The target was a DUF1905 domain-containing protein from an unclassified Cryobacterium.

Target sequence: MPRFTTNLLQNGNNVGIVIPDAVVAELGGGDAVEVTIVRDDEPREVEVPPTLALALAEDSDATAAWNRLSYSRRKEYARAIADAKGDDTRARRVGKTIADLRGVS

Starting nanobody, numbered sequentially rather than by an antibody scheme: QVQLQESGGGLVQAGGSLRLSCAVSGISVSLAQLYWYRQAPGKQRELVAIIDRGGETAYADSAKGRFTISRDNTKNTVYLQMDNLKPEDTAVYYCNADRGGRQYWGQGTQVTVSS

A model of the two together, with the target as the first chain:
């Protein structure tokens, strides 16, 4: 029985889910299926912007400090970097984030 | 149940190109942050390229301008196009998916660049 996690999508007044092609292939598309949908109760993880993810991958102490941050603190850093209006500002915010992480412990 | 399988590696002369593929099952690539790593003999594994759920990318300095990460949501597949290959690109290349904080790894594909 295939199992996957996805987000509800809103399109105007309709809400739906997208079934991955791999799941459709496993089920043999065209057949009737039973679908069980439950709320995913696992804590949401913060999506780390690619530039920050790259910087963390190169700095194990910063990565350890990042993993010790609360969800809300990680979200604040990630949002600030994602909202940057240009490459220079984004790079500066990544650098500030790394410096902050190095100073936490 | 989540599986990542790399392919497309092989032997290529310096200056040549390869396209690596990572077939993903059990999760949708459109809902994951996707990575290519590589590990050369005797070296630490290094991050090469990232693509996030929104399609934003980043590349290690060693890969910028030569490598391109992409994905095909209809085939549930991640790619690494590698151009102008150099002997120092020789490594086992791994794809990695992060969905909701969970990490999934492929078994790797060997890329060998001869001079």
């Amino acid at each position: 029985m295939p199992r996957f996690t996805t987000n509800l999508l809103q399109n105007g007044n309709n809400v739906g889910i997208v079934i991955p092609d791999a799941v459709v292939a496993e089920l043999g598309g065209g057949d009737a299926v039973e679908v069980t949908i439950v709320r995913d109760d696992e804590p949401r993880e913060v999506e780390v912007p690619p530039t920050l993810a790259l910087a963390l991958a190169e700095d194990s102490d910063a990565t350890a400090a990042w993993n010790r941050l609360s969800y809300s603190r990680r979200k604040e850093y990630a949002r600030a970097i994602a909202d940057a209006k240009g490459d220079d500002t984004r790079a500066r915010r990544v650098g500030k984030t790394i410096a902050d992480l190095r100073g936490v412990s | 149940q989540v599986q990542l399988q790399e392919s497309g590696g092989g032997l290529v002369q310096a200056g040549g190109s390869l396209r690596l593929s990572c077939a993903v099952s059990g999760i949708s690539v459109s809902l994951a942050q996707l990575y290519w790593y590589r590990q050369a003999p005797g070296k630490q594994r290094e991050l090469v390229a990232i693509i996030d759920r929104g399609g934003e990318t980043a590349y290690a300095d060693s890969a910028k301008g030569r490598f391109t990460i992409s994905r095909d949501n209809t085939k549930n597949t991640v790619y690494l196009q590698m151009d102008n290959l150099k002997p120092e690109d020789t490594a086992v290349y791994y794809c990695n998916a992060d969905r909701g904080g969970r990490q999934y790894w492929g078994q790797g594909t060997q890329v060998t660049v001869s001079s």

All structures were computer models, and every effect on binding was predicted by scoring them rather than measured.

The first mutant was S28->A + R53->K, in CDR1 and CDR2. The starting nanobody had no reliable placement on the target, so neither old residue had contacts to assign. Predicted binding was essentially unchanged, and the starting design remained the parent. Dropping a hydroxyl and exchanging two positive side chains left the placement uncertain.

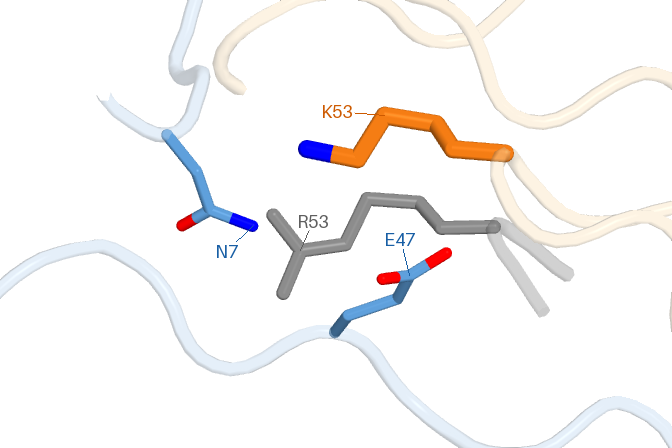
R53->K with target N7 and E47, showing the old side chain in gray, the new one in orange and target residues in blue. Only one of the repeated predictions is pictured each time, with dashes for its possible hydrogen bonds; the text follows the consensus of the predictions, so the two can differ.

G101->S added a small polar side chain to CDR3, where the glycine had no defined partner. By the score, the mutant was about level with the parent, which was kept. Its binding mode was also unresolved.

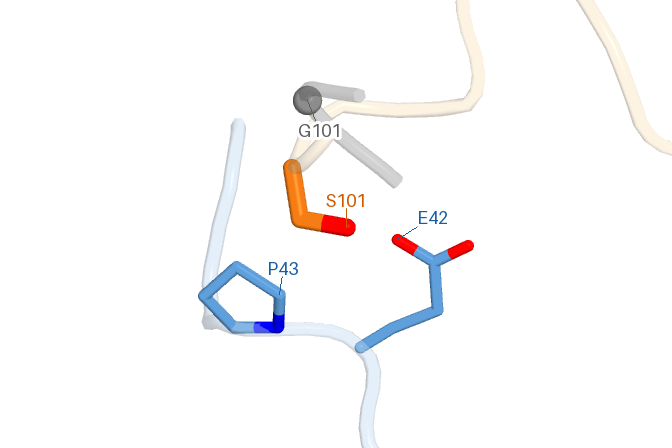
G101->S with target E42 and P43, the parent overlaid on the mutant's pose.

Q33->Y + R53->K paired an aromatic ring in CDR1 with the lysine swap, again at positions without known contacts. The pair was expected to hurt and was dropped. No dependable pose emerged to explain why.

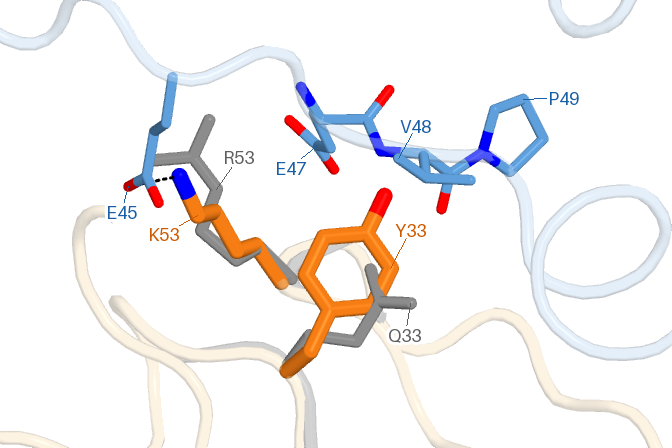
Q33->Y + R53->K with target E45, E47, V48 and P49, the parent overlaid on the mutant's pose.

D52->E + E56->L + R99->G + G100->V altered charge and bulk in CDR2 and CDR3 of the same unplaced parent. This mutant was inferior by the score. It too lacked a trustworthy pose, leaving the cause open.

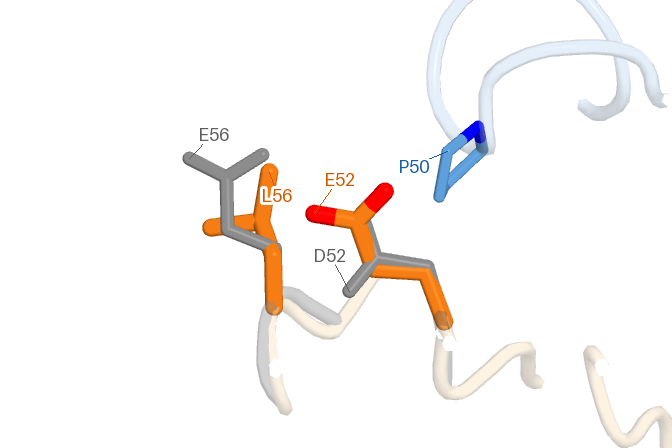
D52->E + E56->L with target P50, the parent overlaid on the mutant's pose.

S28->T + D52->E + E56->N + G100->Q made polar substitutions in all three loops, at residues with no established partners. Predicted binding was reduced, and the model was too uncertain to offer a reason.

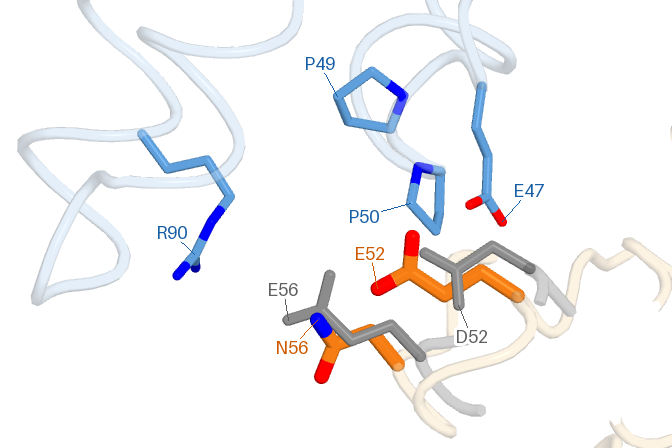
D52->E + E56->N with target E47, P49, P50 and R90.

S28->V + E56->K + A58->T + R99->G included a charge reversal in CDR2, with the old contacts still unknown. The set was predicted to destabilize the complex. Its placement stayed ambiguous, so no one mutation could be blamed.

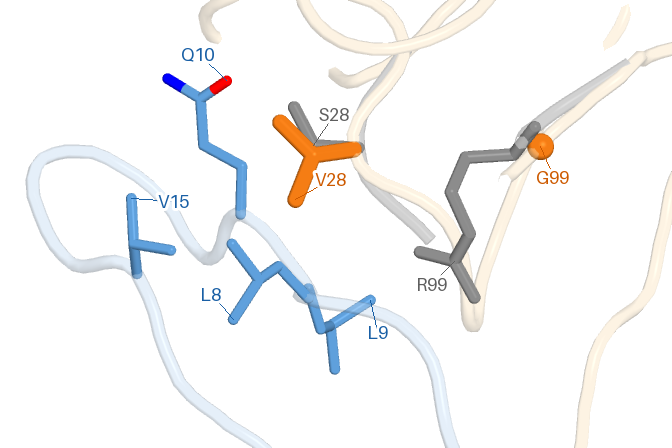
S28->V + R99->G with target L8, L9, Q10 and V15, the parent overlaid on the mutant's pose.

D98->R reversed the charge of a CDR3 aspartate that had no assignable contact. The modelled interface improved, and this mutant became the parent. The nanobody now took a defined pose, with R98 lying against target E45 and forming a salt bridge to it. Because the mutation came alone, the gain belonged to it. A long, positive side chain probably suited this acidic target loop better than a short, negative one.

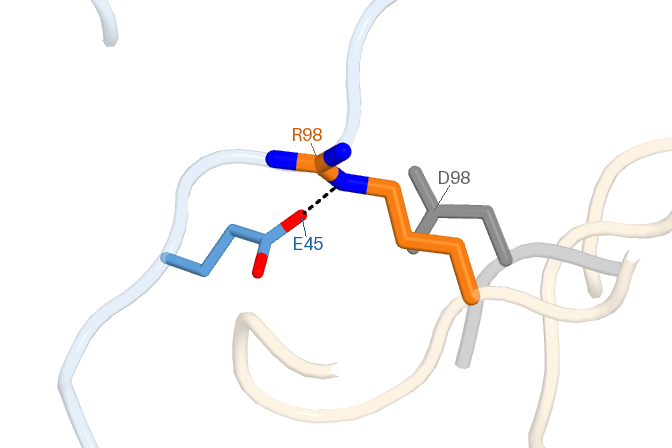
D98->R with target E45.

Next came I50->V + R99->T. In CDR2, I50 had rested on P50 and A53 of a target helix, while R99 in CDR3 had no consistent partner. Predicted binding was improved, and both mutations were carried forward. V50 kept the contact with target P50, binder framework residue L47 picked up target A53, and T99 grazed target E45. Trimming the side chain by one carbon may have let the helix settle against the framework, although the two mutations were not tested separately.

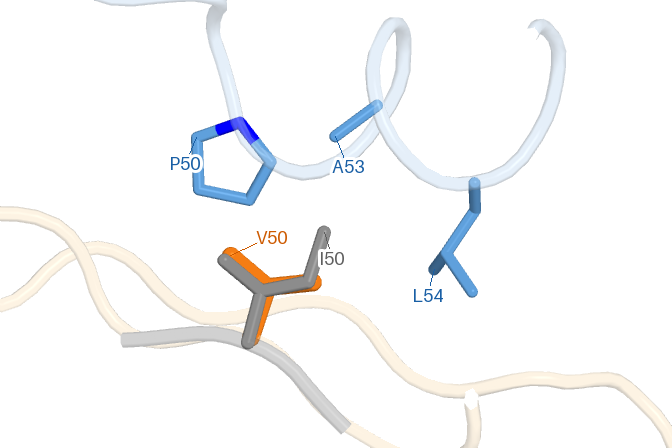
I50->V with target P50, A53 and L54.

L34->G + D52->A shortened two side chains. L34 in CDR1 had made no lasting target contact, whereas D52 in CDR2 had touched target P50 while sitting near the like-charged target E47. The pair was predicted to stabilize the complex and gave the next parent. A52 retained the proline contact, G34 still had no partner, and binder A58 lost its contact with target L54. Relief of repulsion between two acids was a plausible reason, though an indirect effect of G34 could not be excluded.

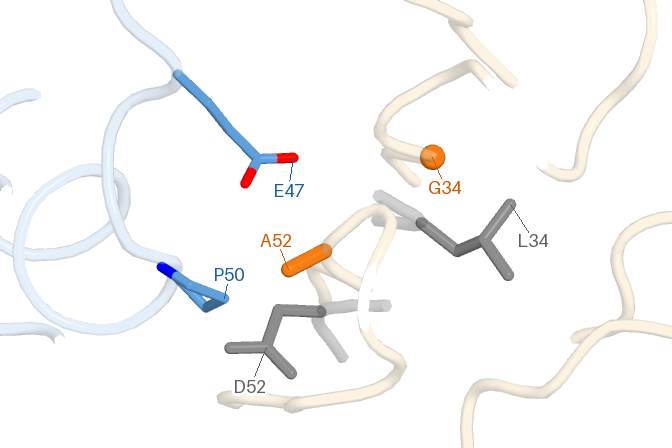
L34->G + D52->A with target E47 and P50.

In A58->P + Y59->N + R98->F + G101->D, the old A58 had lain against target P50 and T51. Y59 had brushed target L54, and both R98 and G101 had only light contact with target E45 in this parent. The modelled interface deteriorated sharply, and the parent was retained. The mutant no longer had a credible pose. Removing a positive charge and adding an acid near target E45 may have been responsible, as may a proline constraining the CDR2 backbone.

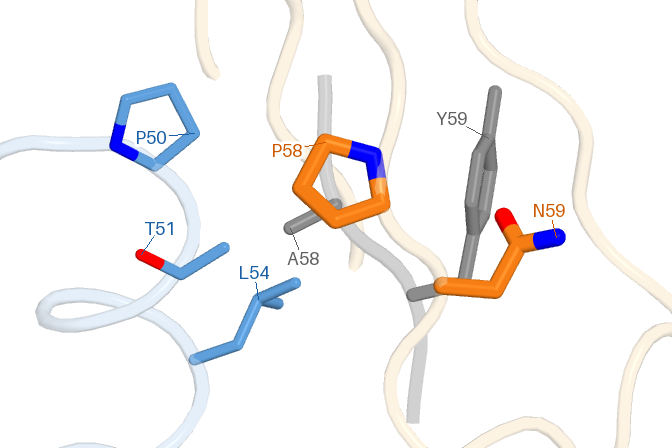
A58->P + Y59->N with target P50, T51 and L54.

V50->S + G101->A changed the valine resting on target P50 and the glycine skimming target E45. Predicted binding was greatly reduced. Yet S50 still met target P50, A101 reached target P43, and binder A58 regained target L54, so the contacts alone did not explain the result. Burying a hydroxyl against a nonpolar ring could have been costly, or CDR3 may have needed glycine's flexibility.

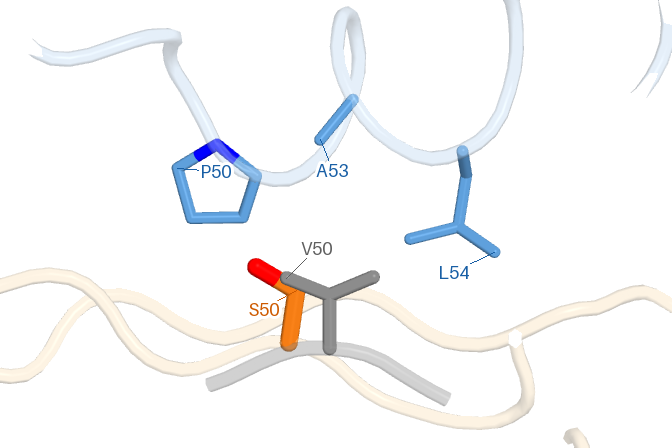
V50->S with target P50, A53 and L54.

L31->Y + Q33->V + R53->K + Y59->L spanned CDR1 and CDR2. L31 had faintly touched target T36 and V38, and Y59 had done the same with target L54. Q33 had leaned on target E47 and hydrogen-bonded to the backbone of target V48. R53 had engaged target E47 through packing, a salt bridge and a backbone hydrogen bond. The mutant was superior by the score and replaced the parent.

In its shifted pose, Y31 lay against target R39, V33 lay against target E47, and L59 just reached target L54. K53 kept the packing and backbone hydrogen bond with target E47, but lost the salt bridge and sat near the positive target R39. Better packing, perhaps from the tyrosine ring along the arginine, seemed to outweigh these polar costs, though no single mutation could be credited.

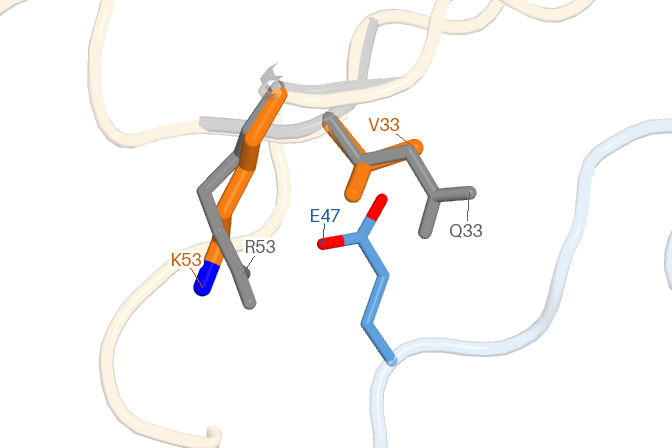
Q33->V + R53->K with target E47, the previous parent overlaid on the mutant's pose.

G26->R + S28->H enlarged two CDR1 residues at the rim, where G26 had grazed target L8 and Q10, and S28 target Q10. The pair was expected to make little difference and was not adopted. R26 found no steady partner, H28 brushed target P2, R3 and E26, and binder R98 packed against target E45. Trading one set of glancing contacts for another apparently mattered little.

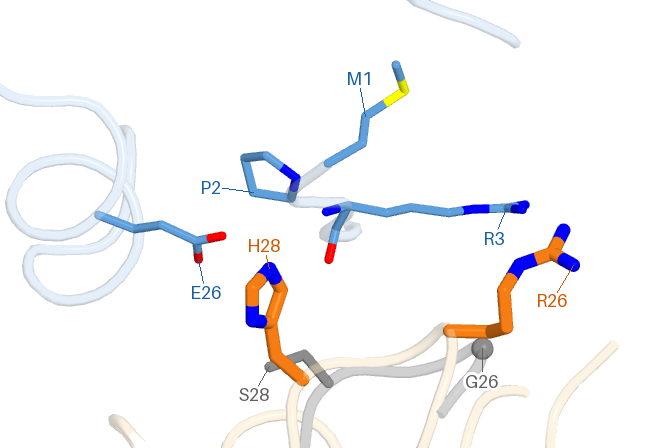
G26->R + S28->H with target M1, P2, R3 and E26, the parent overlaid on the mutant's pose.

S28->G + Y31->M + E56->K + L59->F followed. Y31 and E56 had rested on target R39 and P50 respectively, while S28 and L59 had lightly met target Q10 and L54. This mutant was far inferior by the score and could not be placed reliably. Losing the tyrosine ring or reversing the charge at position 56 were plausible causes, but neither was isolated.

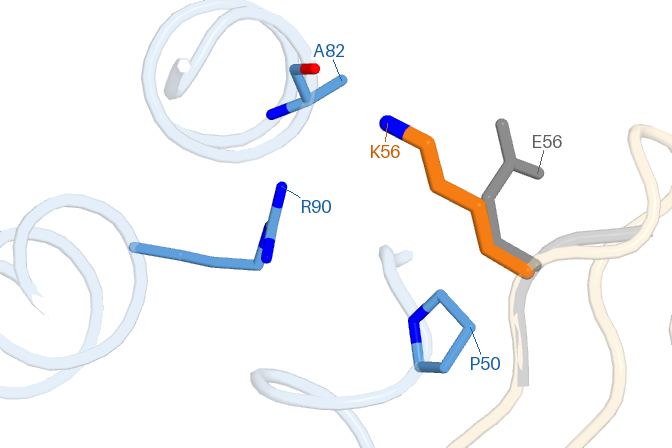
E56->K with target P50, A82 and R90, the mutant overlaid on the parent's pose.

G26->A + Y31->R + T99->E + G100->K also replaced the tyrosine beside target R39. G26 had skimmed target L8 and Q10, G100 had skimmed target E45, and T99 had no persistent contact in this parent. Predicted binding was about unchanged, so the parent stayed. The pose shifted, K100 touched target E45 only lightly, and the other new residues had no steady partners. The tyrosine contact therefore appeared dispensable, at least alongside these mutations.

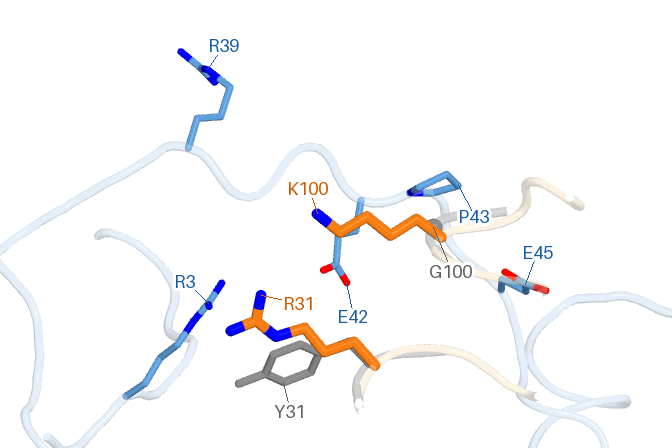
Y31->R + G100->K with target R3, R39, E42, P43 and E45.

I27->Y + A52->M + K53->H + A58->W centred on CDR2. A52 had sat against target P50, A58 against target P50 and T51, and K53 against target E47 with its backbone hydrogen bond. I27 in CDR1 had just reached target Q10. The combination was predicted to destabilize the complex severely, and it left no well-defined pose. Methionine and tryptophan were probably too large for the spaces the alanines had filled, although the other mutations may have contributed.

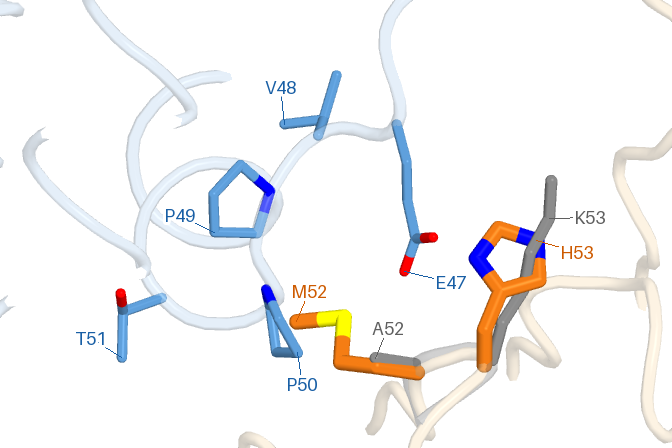
A52->M + K53->H with target E47, V48, P49, P50 and T51, the mutant overlaid on the parent's pose.

V50->F + K53->R replaced the valine nestled against target P50 and L54 and the lysine engaging target E47. The modelled interface deteriorated greatly, and the placement became uncertain. Since earlier parents had docked with R53, crowding of the helix by phenylalanine was the likelier cause.

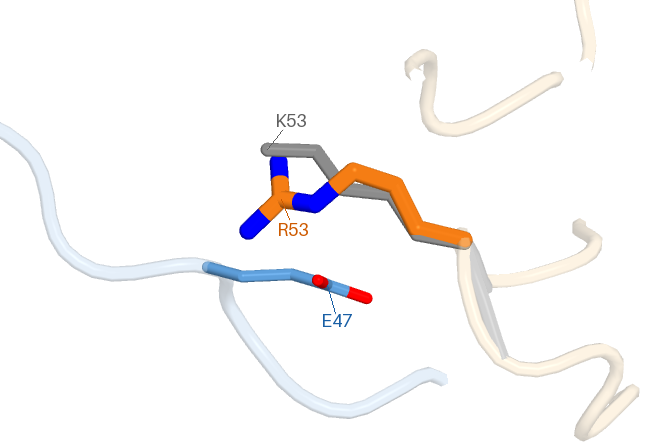
K53->R with target E47, the mutant overlaid on the parent's pose.

The best design overall carried L31->Y + Q33->V + L34->G + I50->V + D52->A + R53->K + Y59->L + D98->R + R99->T. Its interface was modelled with confidence, and its predicted binding was far better than that of the starting nanobody.

Final sequence: QVQLQESGGGLVQAGGSLRLSCAVSGISVSYAVGYWYRQAPGKQRELVAVIAKGGETALADSAKGRFTISRDNTKNTVYLQMDNLKPEDTAVYYCNARTGGRQYWGQGTQVTVSS

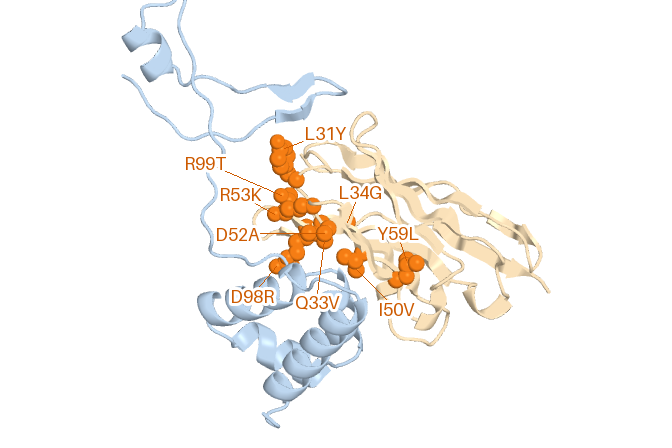
The whole final complex, with the target in pale blue, the binder in pale orange and side chains that differ from the start as orange spheres.

Against this target, the predictions favored a compact, largely nonpolar surface facing the helix that begins at target P50. Binder V50, A52 and A58 gathered around that proline together with E56, while framework L47 covered target A53, L54 and A57. Along the target's acidic loop, they favored a positive side chain at binder position 98, the only gain traced to a single mutation. R98 formed a salt bridge with target E45, supported by a backbone hydrogen bond from binder G101. Binder V33 and K53 held target E47, and Y31 added an apparently replaceable contact with target R39.

The predictions argued against a polar or aromatic residue at binder position 50, bulky ones at 52 and 58, lysine at 56, and acids at 52, 98 or 101, close to the target's glutamates. Except for position 98, these cautions were inferred from mutants that carried several changes at once.